User: What is the starting design, and how does it sit on its target?

The target is a bacterial AAA domain-containing protein: MPERQMVIVTGQEGAGKSTLVRALLPHTPRGARIDAEDLGQVNPWVMDDAFGELLRANVAALAENFWRAGYRTVLAGSFLDDHAEYLRFRPLVDTDAHMYVVQLCAAKPVRDLRRVRRSKPSSPQWRDRVDLACPEDASLAAAPGADYRYLRIDNDAETVAESVRRIAAAFPEVFSG

The starting minibinder: MLPLYSYFRSTQRKVYKILKRIFPKEEDIPKLYAAFDLFLELAQLFSNPKEFSDFRDAFLSKVEEKAKKR

Co-folded model of the target and the binder:
Amino acid sequence: MPERQMVIVTGQEGAGKSTLVRALLPHTPRGARIDAEDLGQVNPWVMDDAFGELLRANVAALAENFWRAGYRTVLAGSFLDDHAEYLRFRPLVDTDAHMYVVQLCAAKPVRDLRRVRRSKPSSPQWRDRVDLACPEDASLAAAPGADYRYLRIDNDAETVAESVRRIAAAFPEVFSG
Amino acid sequence: MLPLYSYFRSTQRKVYKILKRIFPKEEDIPKLYAAFDLFLELAQLFSNPKEFSDFRDAFLSKVEEKAKKR
């Protein structure tokens, strides 16, 4: 059976997650990309443990579909914030799949500038509230016995292409065909 | 229409996390849910992203103000 891989891109708002996931896809042989925000669009919308589990289940189900269709690497961002959420997600995914976590980190002034430049409205108060409520996660890097390979990328002055090259150097098996 | 719906849903998740930071204790869960439910109901008044953003900020400021007066 083909080797199955999942690359999870995480980080604070404005760290460049969507940009990196999109940039990774053309360099990933037989890759597929999941936009996790689209997998939780429901009415009525509720924020509870059951909804979080539904979103994680939808990501896992879509990844399985891509793997069954012969795509090797599934790229997904913006659905896991910390190690506890990873642990709730992992049992839903093929136990033989190789897991990778890429955590994007950027300083608040850099993240604020990126948030100002996008089409979604924001305010300084909103950005501060979001950053206080969703701080940079330390748990994914520090998890004892984690079954994933981990890479931190500080992208304050780094281009997207430089980030792709660092991921390729760290996880060459994701980019080899 | 999809971009506005997606924006509202993405923002709602963050509002919930902000409210949870304001009401972090387990004993405050009823206040957390009441504040979030009210936010969701009142947010339906706004279809313009700018107006929604102004409402969101004002709502959170009022909740923070009232939570400090305990």

Reply: The binder's first helix runs along the target's Trp45, Met47 and Trp126, with its second helix beside Trp45 and its third against Trp126 and Arg129. These structures and all the outcomes are computed, not measured.

User: The binder's Lys14 touches the target's Trp126 and Val130 and pairs with Glu13, while Arg21 rests on target Leu132. Would K14Y with R21Y likely compromise the hold?

Reply: Unlikely; the predicted hold tightens, and this becomes the working design. Tyr14 gives up the salt bridge but adds target Cys134, and Tyr21 adds Ala133. Rings may suit this largely nonpolar patch, though neither mutation is tested alone.

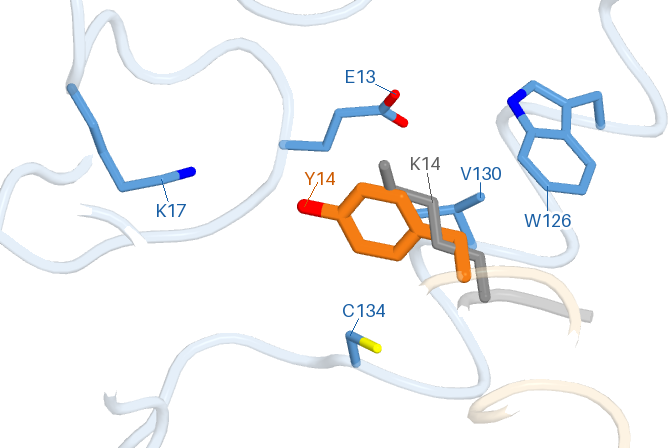
K14Y near Glu13, Trp126, Val130 and Cys134, with the old side chain gray, the new orange and target residues blue. Each close-up shows one of several predicted models, with close polar atoms joined by dashes; the text counts only contacts that most of the models share.

User: Ser61 hydrogen-bonds to the target's Arg129. Can I order S61E without expecting to lose binding?

Reply: Yes, predicted binding holds steady, and the working design stays. Glu61 hardly reaches Arg129, suggesting the hydrogen bond is dispensable.

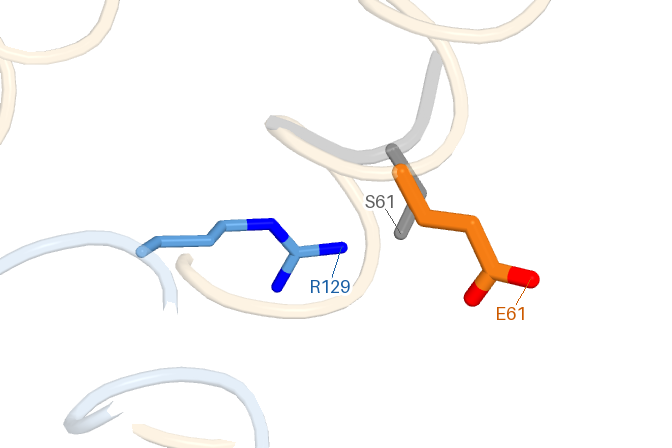
S61E beside the target's Arg129.

User: Glu64 forms a salt bridge with that arginine. True or false: the E64P variant is predicted to bind less tightly than the working design.

Reply: True, so it is dropped. Pro64 only grazes Arg129, and the binder's Ser61 loses its bond there. Both the missing charge and proline's tendency to disrupt helices could contribute.

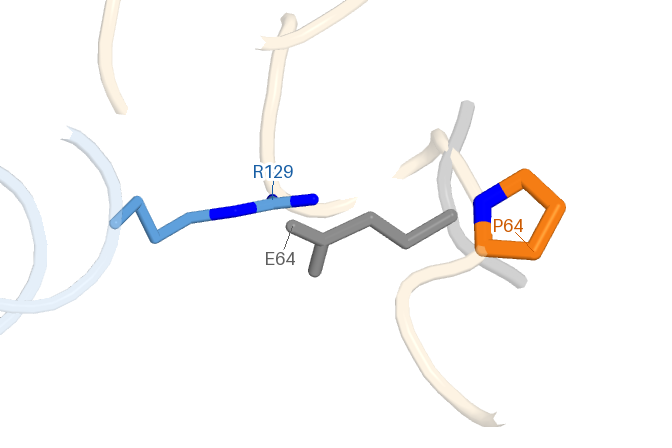
E64P beside the target's Arg129.

User: Arg13 pairs with the target's Asp81, and Tyr14 lies against Glu13, Trp126, Val130 and Cys134. Is R13I with Y14R a predicted gain in affinity?

Reply: No, predicted affinity falls, and the pair is discarded. Ile13 meets target Trp45 and Met47 but cannot form a salt bridge, while Arg14 sits near the target's like-charged Lys17. Either could be responsible.

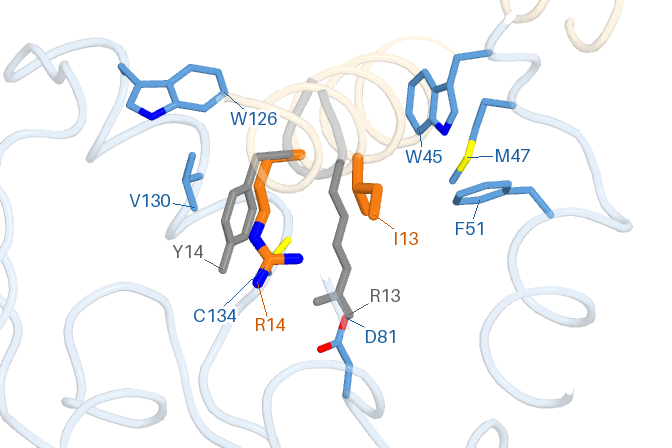
R13I and Y14R among the target's Trp45, Met47, Asp81 and Trp126.

User: Leu40, on the second helix, touches the target's Trp45. Would L40A likely loosen the hold?

Reply: Unlikely; it probably tightens, and the working design takes Ala40. Alanine still touches Trp45, while binder Phe8 gains target Pro121 and binder Arg9 pairs with Asp35. The smaller side chain may let the binder settle differently.

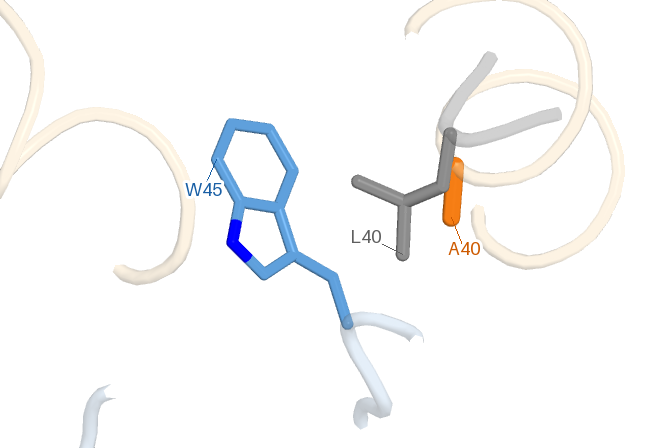
L40A against the target's Trp45.

User: The binder's Lys17 pairs with target Asp81 and Glu85 and touches Cys134; Arg56 lies on target Trp126. Can I order K17Y with R56I and expect to keep binding?

Reply: No, predicted binding drops sharply, ruling the pair out. No reliable bound arrangement emerges. Losing the salt bridges, the arginine's stacking on tryptophan, or both might explain it.

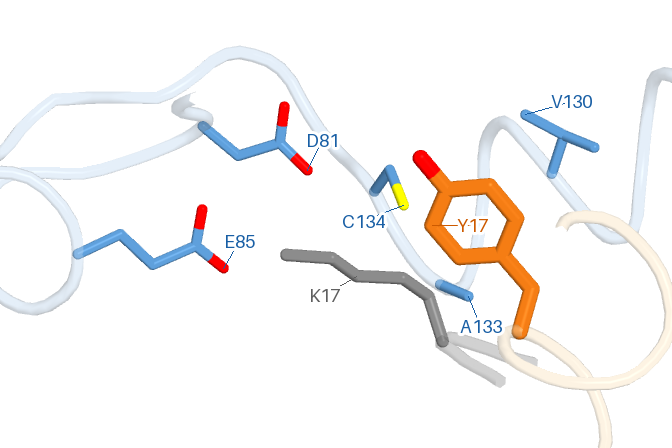
K17Y laid onto the earlier design's pose, near the target's Asp81, Glu85 and Cys134.

User: Ser10 skims the target's Glu37 and Lys120, and Ser61 bonds to Arg129. True or false: S10T with S61G weakens predicted binding.

Reply: False; it is roughly equal, and neither is kept. Thr10 rests on Glu37, while Gly61 loses the hydrogen bond, which again looks expendable.

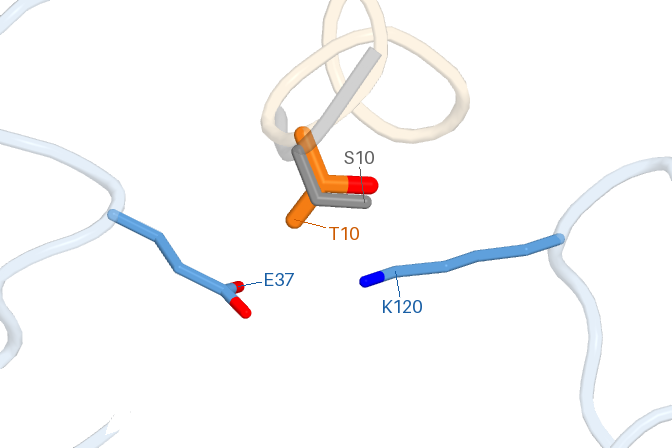
S10T near the target's Glu37 and Lys120.

User: Val15 and Arg56 both touch the target's Trp126. Is V15Y with R56H expected to raise affinity?

Reply: No, predicted affinity falls steeply, so both are rejected. Each still touches Trp126, and Tyr15 also reaches target Trp45 and Met47, but binder Phe8 and Arg9 lose Pro121 and Asp35. The ring may displace the first helix, though His56 could also be responsible.

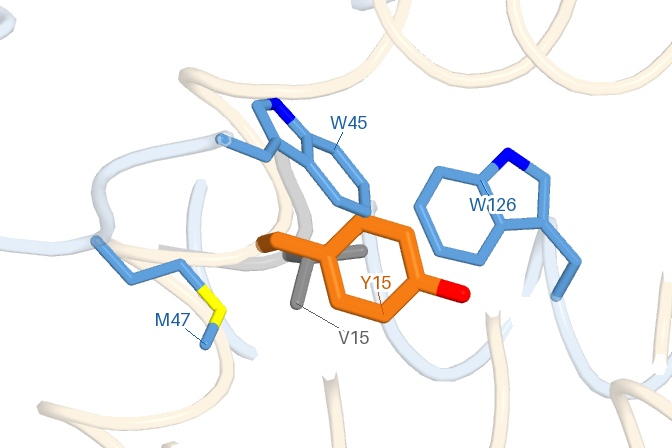
V15Y among the target's Trp45, Met47 and Trp126.

User: Would V15W alone, replacing that valine on Trp126, likely compromise the hold?

Reply: Yes, it likely does, so Val15 stays. Trp15 spans the target's Trp45 and Trp126, yet the same Phe8 and Arg9 contacts disappear. This position seems to lack room for a large ring.

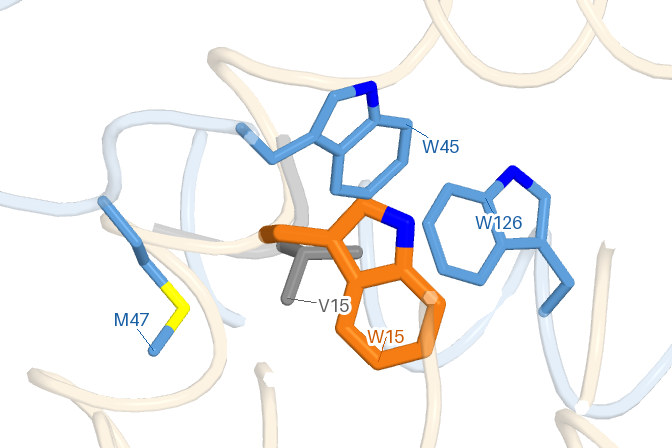
V15W near the target's Trp45, Met47 and Trp126.

User: Arg9 forms salt bridges with the target's Asp35, Glu37 and Asp38, and contacts Gln41. Can I order R9A with no expected loss?

Reply: Yes, binding should hold steady, leaving the working design unchanged. Ala9 still touches Glu37 and keeps the backbone bond to Gln41. The salt bridges apparently add little, so their loss in other rounds may merely signal a shifted pose.

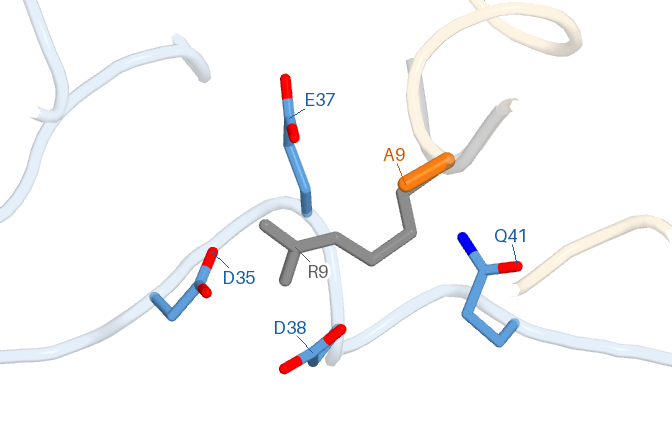
R9A facing the target's Asp35, Glu37, Asp38 and Gln41.

User: Leu60, on the third helix, sits against the target's Trp126 and Arg129. True or false: L60E is predicted to bind less tightly.

Reply: True, by a wide margin, so leucine stays. The variant has no dependable docked position. Despite the nearby arginine, a carboxylate is probably a poor replacement for nonpolar packing on the tryptophan.

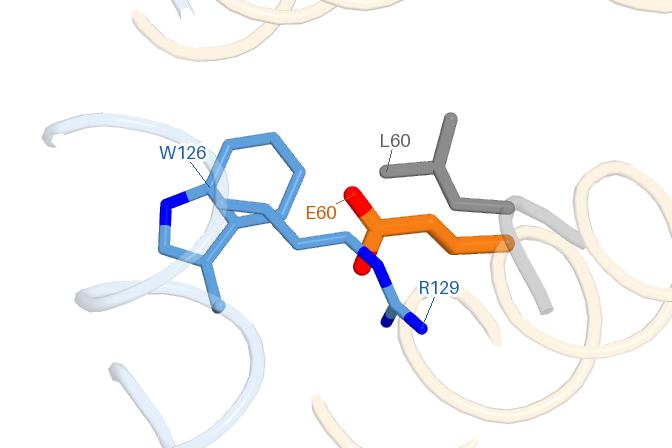
L60E by the target's Trp126 and Arg129.

User: Thr11 touches the target's Trp45. Is T11S a predicted gain-of-affinity mutation?

Reply: Yes, modelled affinity improves, and Ser11 joins the working design. It still touches Trp45, while binder Gln12 gains the target's Gly40 backbone and Met47, and binder Tyr33 bonds to the Asp49 backbone. Removing a methyl group may allow a closer fit.

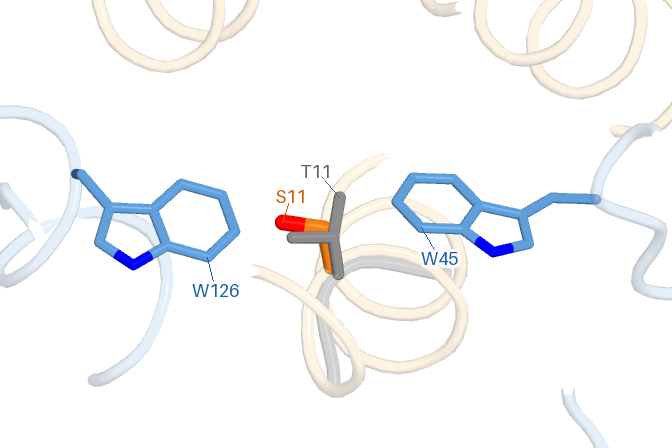
T11S near the target's Trp45 and Trp126.

User: Ala40 touches target Trp45, and Arg56 lies on target Trp126. Would A40K with R56I likely compromise the hold?

Reply: Yes, severely in the prediction, so neither is adopted. Lys40 bonds to Trp45's backbone, Ile56 nearly loses Trp126, and the first helix's contacts rearrange. Every variant replacing Arg56 so far fares much worse, but each carries another mutation, so its importance remains an inference.

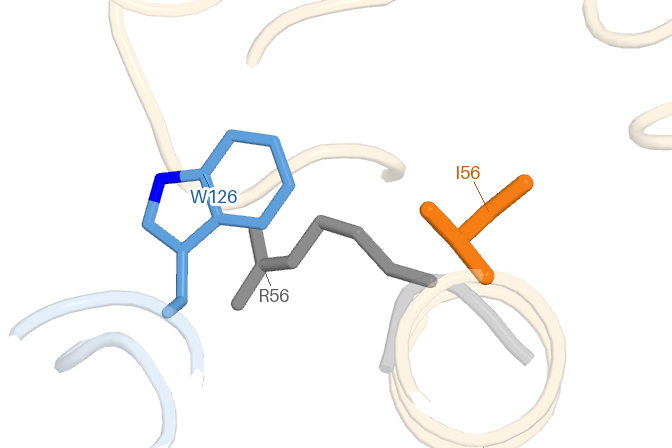
R56I by the target's Trp126, with the old binder laid onto the new pose.

User: Phe36, on the second helix, covers the target's Trp45, Val46 and Met47. Can I order F36L and expect binding to last?

Reply: No, binding likely drops, so Phe36 stays. Leu36 retains only Met47, probably because it lacks the ring's reach.

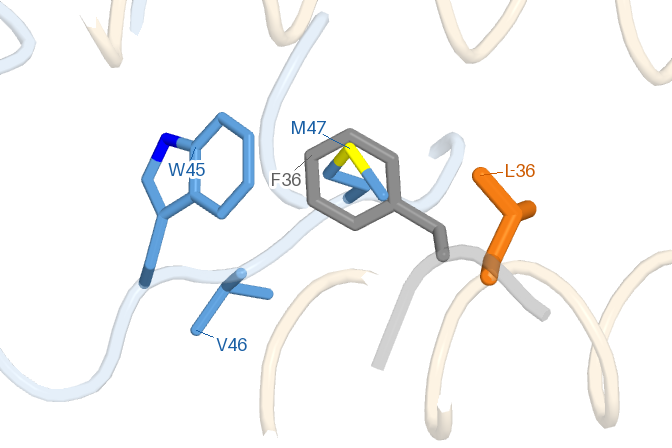
F36L against the target's Trp45, Val46 and Met47.

User: True or false: F36I, replacing the same ring on that loop, lowers predicted binding.

Reply: True, and it too is set aside. Ile36 likewise touches only Met47, suggesting that being nonpolar is not enough here.

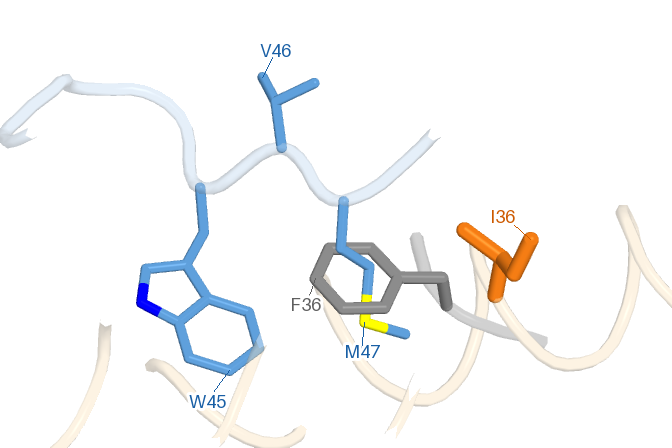
F36I against the target's Trp45, Val46 and Met47.

User: Which design is best overall, and what does this target want?

Reply: The best carries T11S, K14Y, R21Y and L40A, and is predicted to bind far better than the start, with a confidently modelled interface.

Its sequence: MLPLYSYFRSSQRYVYKILKYIFPKEEDIPKLYAAFDLFAELAQLFSNPKEFSDFRDAFLSKVEEKAKKR

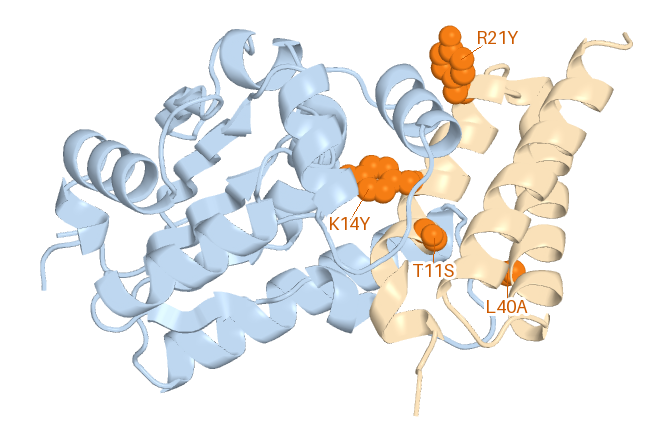
The final complex, target pale blue and binder pale orange, with side chains that differ from the start as orange spheres.

The predictions favor close packing around the target's two tryptophans. At Trp45, they favor the binder's aromatic Phe36 with small Ser11 and Ala40. At Trp126, they favor compact Val15, nonpolar Leu60 and probably Arg56, with tyrosines at 14 and 21, supported only as a pair, covering the neighboring patch.

The binder's Arg13 and Lys17 seem worth keeping opposite target Asp81 and Glu85, though neither is tested alone, as does Glu64 opposite Arg129. Binder positions 9 and 61 look tolerant. The predictions disfavor large rings at 15, leucine or isoleucine at 36, glutamate at 60 and proline at 64.